# Shaping a nanobody against a bacterial glutaredoxin family protein

The target is a bacterial glutaredoxin family protein, and the binder is a 120-residue nanobody.

Target: MTEVASPARKERRPRKTKKQPRVLMFSTPSCSFCTKAKRYFRQKGVRFRDIDVSRDQAAARDMQRRTGQMGVPVIDIGGRIIVGFDQSKIDQLLGL

Starting design: EVQLVESGGGLVQPGGSLRLSCAASGFTFSIYDMAWFRQAPGKEREFVAESYFDGSTDYGASVVGRFTMSRDDSKNTVYLQMNSLRAEDTAVYYCAAYWTSFDGISEYYWGQGTLVTVSS

Predicted complex (target, then binder):
């Protein structure tokens, strides 16, 4: 009989402030506004994950499902969705 | 459904080494932070190591310099290399996956744990 792993237990708890929120950027290589947003994040020292939706169909479907958006960039800051490179909103959410 | 399966625990002598593995499934591994925690009998769960989603790492003061955490996103697996083991490292080691929301709250998923015993 094949052994089946048990589901992981879920728990929510506060994190110490030394860690920034998770920052995800959904992008494509040809997206000029995505390039501008990435440059801004690097300039400000923001850690982020770049997700190329042209090469990751599952990520593209997830972006569309969660945001209703087909176009990039879409920026997810700790669960808050920003459509396009809205610098003032990004600054507000990250305390920049 | 999220699953985290630790392996590699066992009995080891002081000064010895062990390598733990945690295989993950049911979520997009590359966008989660991964961590190791441990819990000795009668004690609170203690932070051991973490690998932030960008690949950077951090360690608990009691293990820094002796333990090394790594992750392999292509295999959905994290590792903990434990060197120079001491009796006080005896504990159940738990793999965790989490992410941090904009308000600083983290949502953790925990594995079942693997026992490490350091004894003469």
């Amino acid at each position: 009989m094949t052994e089946v792993a048990s589901p992981a237990r879920k728990e929510r708890r506060p994190r110490k402030t030394k860690k920034q929120p998770r920052v995800l950027m959904f992008s494509t290589p040809s997206c000029s506004f995505c390039t501008k947003a990435k440059r801004y994040f690097r300039q400000k020292g923001v850690r982020f994950r770049d997700i190329d939706v042209s090469r990751d169909q599952a990520a593209a479907r997830d972006m569309q499902r969660r945001t209703g958006q087909m176009g990039v960039p879409v920026i997810d800051i700790g669960g808050r969705i920003i459509v396009g490179f809205d610098q003032s909103k990004i600054d507000q959410l990250l305390g920049l | 459904e999220v699953q985290l399966v630790e392996s590699g625990g066992g009995l080891v002598q002081p000064g010895g080494s062990l390598r733990l593995s945690c295989a993950a499934s049911g979520f997009t591994f590359s966008i989660y932070d991964m961590a190791w925690f441990r819990q000795a009998p009668g004690k609170e769960r203690e932070f051991v190591a973490e690998s932030y989603f960008d690949g950077s790492t951090d360690y608990g003061a009691s293990v820094v310099g002796r333990f090394t955490m790594s992750r392999d996103d292509s295999k959905n697996t994290v590792y903990l290399q434990m060197n120079s083991l001491r009796a006080e490292d005896t504990a159940v080691y738990y793999c965790a996956a989490y992410w941090t929301s904009f308000d600083g709250i983290s949502e953790y998923y925990w594995g079942q744990g693997t026992l490490v015993t350091v004894s003469s």

All structures and binding effects here are computed, and none has been tested by experiment. Numbering runs sequentially along each chain, not by an antibody scheme.

The binder's CDR3 runs alongside the target's basic N-terminal stretch, with G104, S106, Y108 and framework W110 forming backbone hydrogen bonds to target R15, R13, E11 and R9. CDR1 reaches target R22 and L24, while CDR2 gathers around target K19 and R47. Each mutant is compared with the template, the best design so far.

## 1. Y109->W

What does a larger ring do at this CDR3 position? Predicted binding is essentially unchanged. Tryptophan lies against target A8 and K10 just as tyrosine does, while the binder's Y108 loses its packing on target E11. The template keeps tyrosine.

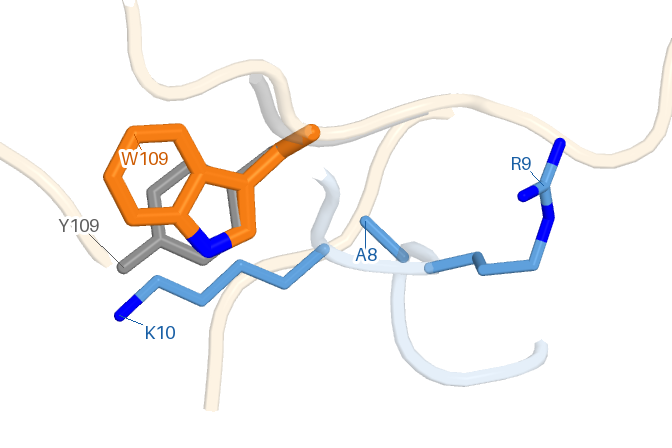
Y109->W beside target A8, R9 and K10, with the old side chain gray, the new one orange and the target blue. Each close-up shows one of several predicted models, with close polar atoms joined by dashes; some don't hold up in repeat predictions, and the text doesn't count them.

## 2. Y109->Q

Can polar glutamine take the same place? Predicted binding is reduced, and the mutant has no reliable pose. Tyrosine covers target A8 and K10, and an amide probably suits their nonpolar carbons less well.

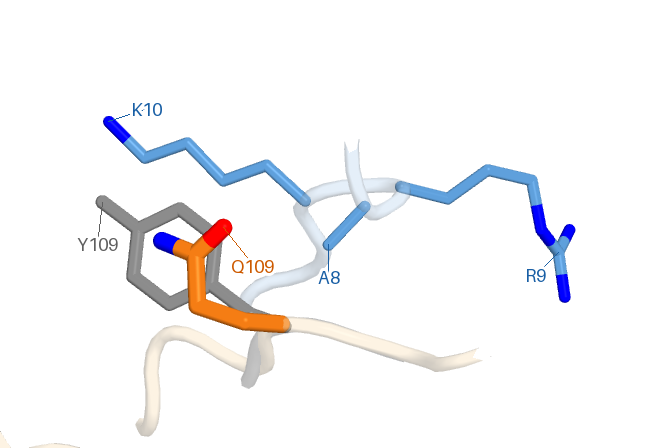
Y109->Q overlaid on the template's pose, near target A8, R9 and K10.

## 3. Y108->E

How does an acid fare one position earlier? It reduces predicted binding, leaving the pose uncertain. The template's tyrosine rests on target E11 and R13. Glutamate might attract the arginine, but it removes the ring and could repel E11.

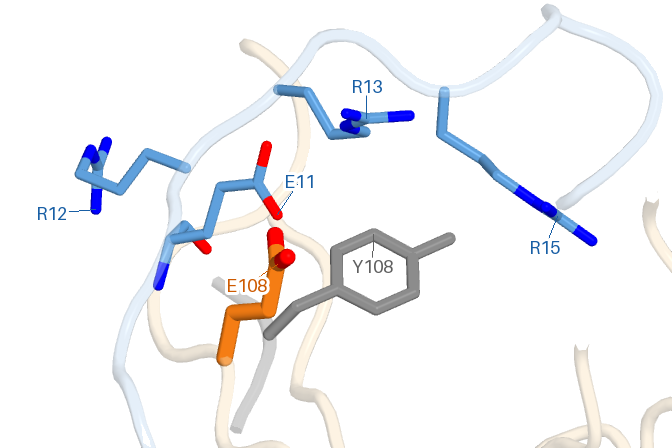
Y108->E overlaid on the template's pose, near target E11, R12, R13 and R15.

## 4. Y98->W

What happens when a ring near the start of CDR3 grows? Predicted binding is greatly reduced, and no dependable pose emerges. Tyrosine only grazes target R15, so its contacts do not explain the loss. Perhaps the extra bulk disturbs the loop's shape.

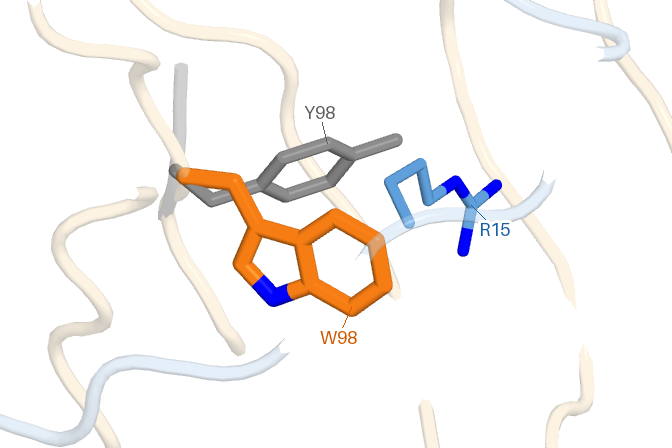
Y98->W overlaid on the template's pose, near target R15.

## 5. S106->I

Does a hydrophobic side chain make a difference mid-loop? Predicted binding stays about level. Isoleucine keeps serine's backbone hydrogen bond to target R13 and adds packing on R15, but the added contact brings no clear benefit. Serine stays.

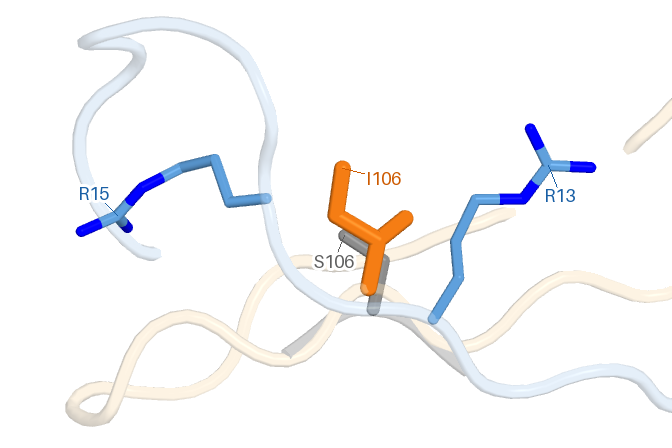
S106->I beside target R13 and R15.

## 6. Y108->H

What about a smaller, polar ring at binder position 108? Predicted binding is roughly unchanged, although the pose shifts. Histidine hydrogen-bonds to target E11, in place of tyrosine's backbone pairing with E11 and packing on E11 and R13.

Elsewhere, binder D73 gains a salt bridge to target R49, while binder V2 and G104 lose backbone bonds and L4 leaves target A8. These changes may offset one another.

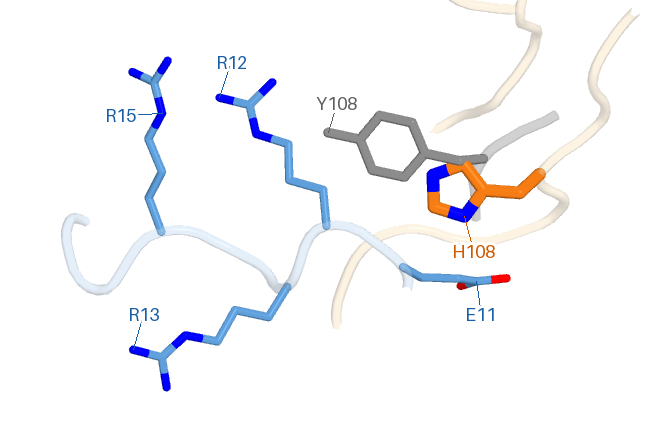
Y108->H beside target E11, R12, R13 and R15.

## 7. Y108->F

And if this tyrosine loses only its hydroxyl? There is no appreciable change in predicted binding. Phenylalanine preserves the backbone bond to target E11 and the packing on E11 and R13, so the hydroxyl seems dispensable. The starting design remains the template.

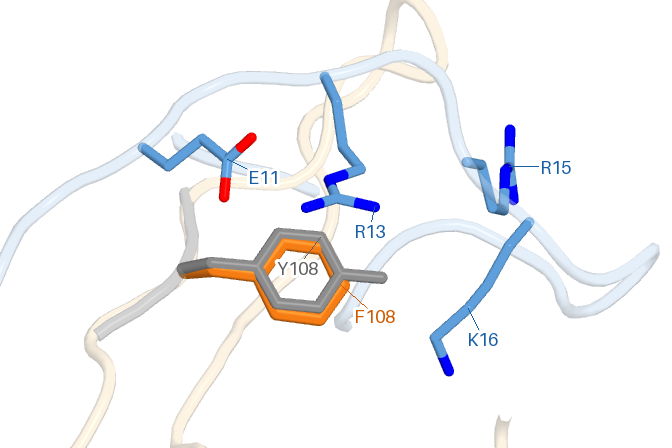
Y108->F beside target E11, R13, R15 and K16.

## 8. I31->Y

What comes of placing an aromatic residue in CDR1? Predicted binding is improved. Isoleucine touches target L24 and bonds to R22 through the backbone. Tyrosine gives up that bond but spreads across L24, F26 and I51 and hydrogen-bonds to target D62. Binder D73 also gains a salt bridge to target R49.

A ring with a polar tip appears well matched to this hydrophobic patch edged by an acid. The mutant becomes the template.

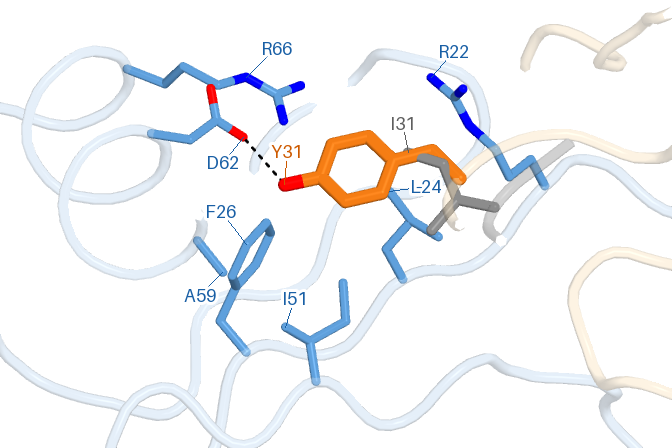
I31->Y among target R22, L24, F26, I51, A59, D62 and R66.

## 9. I105->V

Does trimming one carbon from this CDR3 residue matter? Predicted binding holds about steady. Valine, like isoleucine, leans on target R12. Binder S30, Y31 and Y52 pick up contacts with target R49, D62 and K19 respectively, without evident gain, and isoleucine stays.

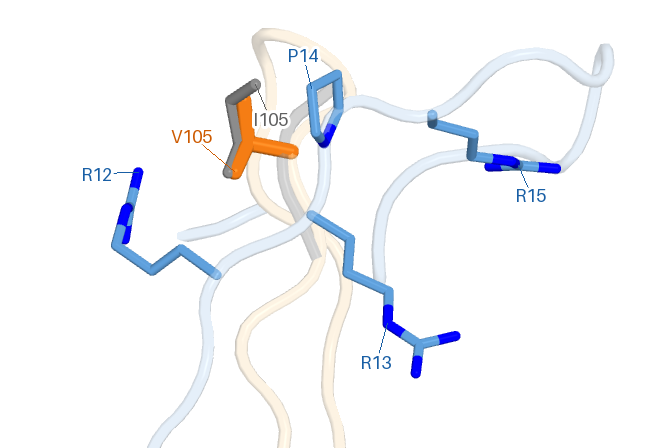
I105->V beside target R12, R13, P14 and R15.

## 10. G104->S

What if the neighboring glycine acquires a side chain? Predicted binding is practically unchanged. Both residues pair with target R15 backbone to backbone, a bond that needs no side-chain atoms. The template keeps glycine.

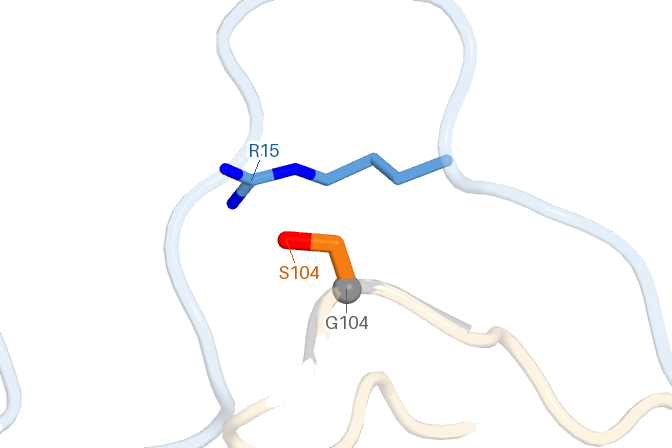
G104->S beside target R15.

## 11. Y109->L

How does leucine compare with the ring at binder position 109? The two give similar predicted binding. Leucine retains target K10 but loses A8, and binder E107 loses its salt bridge to K10. Tyrosine stays, though the tryptophan and glutamine mutants suggest, together with this one, that hydrophobic bulk counts for more than aromaticity.

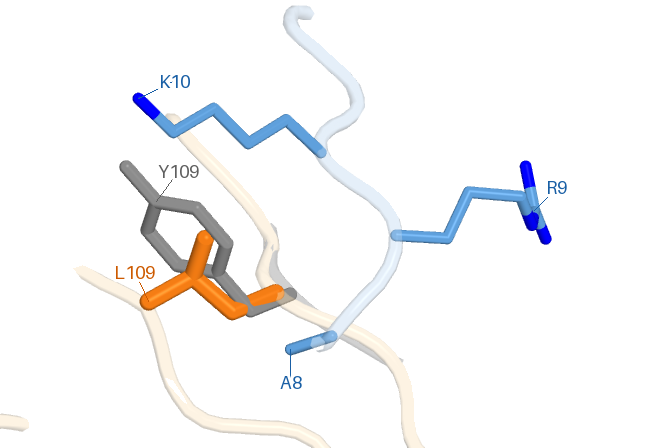
Y109->L beside target A8, R9 and K10.

## 12. S56->Q

What does a longer polar side chain do in CDR2? It leaves predicted binding about where it is. Serine hydrogen-bonds to target R47, whereas glutamine merely brushes it, so that bond seems to contribute little. Serine is retained.

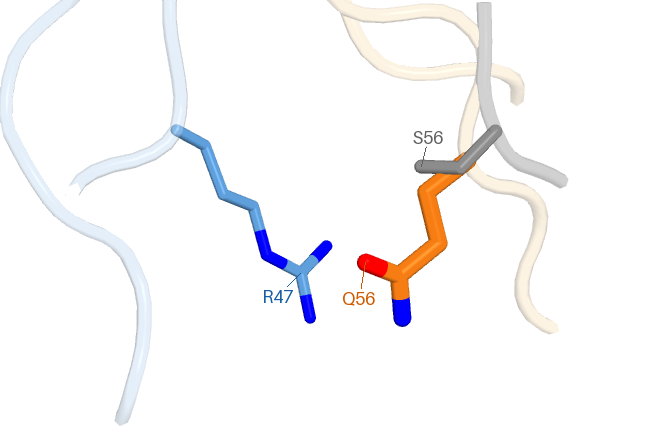
S56->Q beside target R47.

## 13. Y31->F

What follows from removing the hydroxyl of the new CDR1 tyrosine? Predicted binding is reduced. Phenylalanine still covers target L24, F26 and I51, and the backbone bond to R22 returns, but it can only press against D62. The lost hydrogen bond is the likely cost, so tyrosine stays.

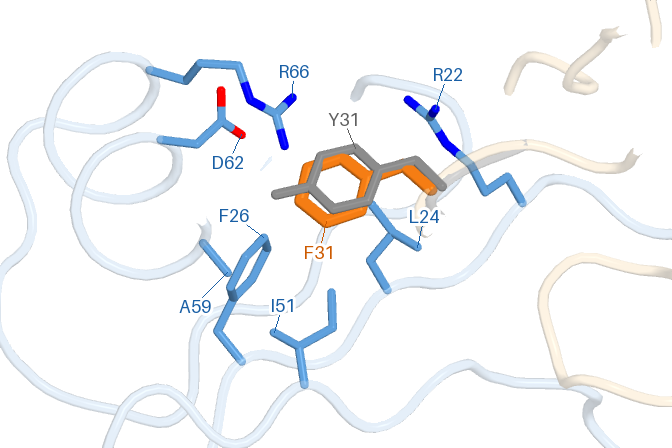
Y31->F among target R22, L24, F26, I51, A59, D62 and R66.

## 14. D54->S

What happens when this CDR2 residue loses its charge? Predicted binding is almost unchanged. Aspartate's salt bridge to target R47 disappears, but serine still touches R47 and also meets F48, while binder S30 gains a backbone hydrogen bond to target R49. Either the bridge is worth little or these contacts compensate. Aspartate stays.

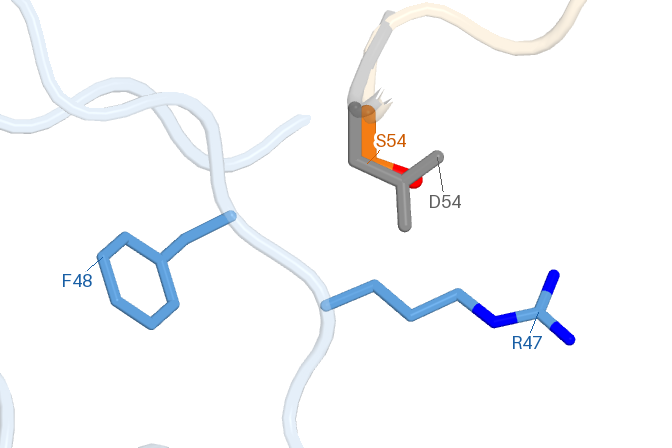
D54->S beside target R47 and F48.

## 15. Y52->T

How does a small residue do in place of this CDR2 ring? Predicted binding is improved, and the mutant becomes the template. Tyrosine lies against target R47, while threonine hardly reaches it, so direct contacts do not account for the gain. Less bulk may let the loop settle more comfortably.

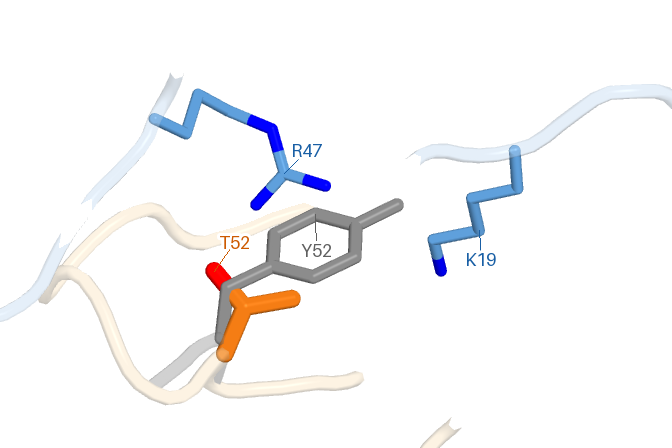
Y52->T beside target K19 and R47.

## 16. T100->N

What does exchanging threonine for asparagine do in CDR3? It improves predicted binding, and the mutation is kept. Both residues sit against target R15 and P21 and pair with the backbone of R22. The new contacts belong to neighbors: binder S101 gains a backbone hydrogen bond to target R15, and F102 reaches target L93. Asparagine may therefore act by adjusting the loop's shape.

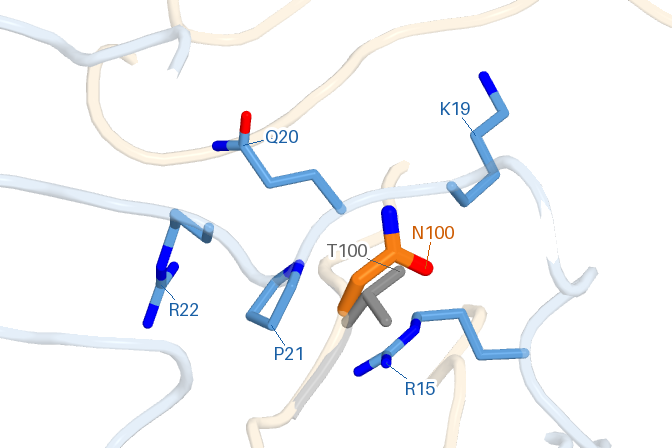
T100->N beside target R15, K19, Q20, P21 and R22.

## What this target wants

The best design carries I31->Y/Y52->T/T100->N. Its predicted binding is greatly improved over the start, and its interface is modeled with confidence.

Final design: EVQLVESGGGLVQPGGSLRLSCAASGFTFSYYDMAWFRQAPGKEREFVAESTFDGSTDYGASVVGRFTMSRDDSKNTVYLQMNSLRAEDTAVYYCAAYWNSFDGISEYYWGQGTLVTVSS

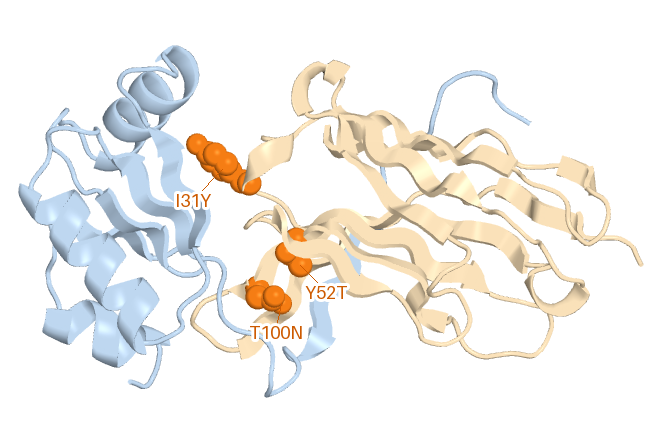
The final complex, with the target pale blue, the binder pale orange and the mutated side chains as orange spheres.

The predictions favor tyrosine at binder position 31, with its ring on target L24, F26 and I51 and its hydroxyl at D62. They also prefer the smaller threonine to tyrosine at 52, and asparagine to threonine at 100.

Along the target's N-terminal stretch, the models keep backbone pairing through binder 104, 106, 108 and 110, and tolerate the substitutions tried at 104 to 106. They favor a ring at 108 and a sizable hydrophobic residue at 109. Binder F53, W99 and F102 supply further aromatic packing, and E50 and E107 pair with basic target residues, though none of these is probed by mutation.

The predictions argue against glutamate at binder position 108, glutamine at 109, phenylalanine at 31 and, above all, tryptophan at 98.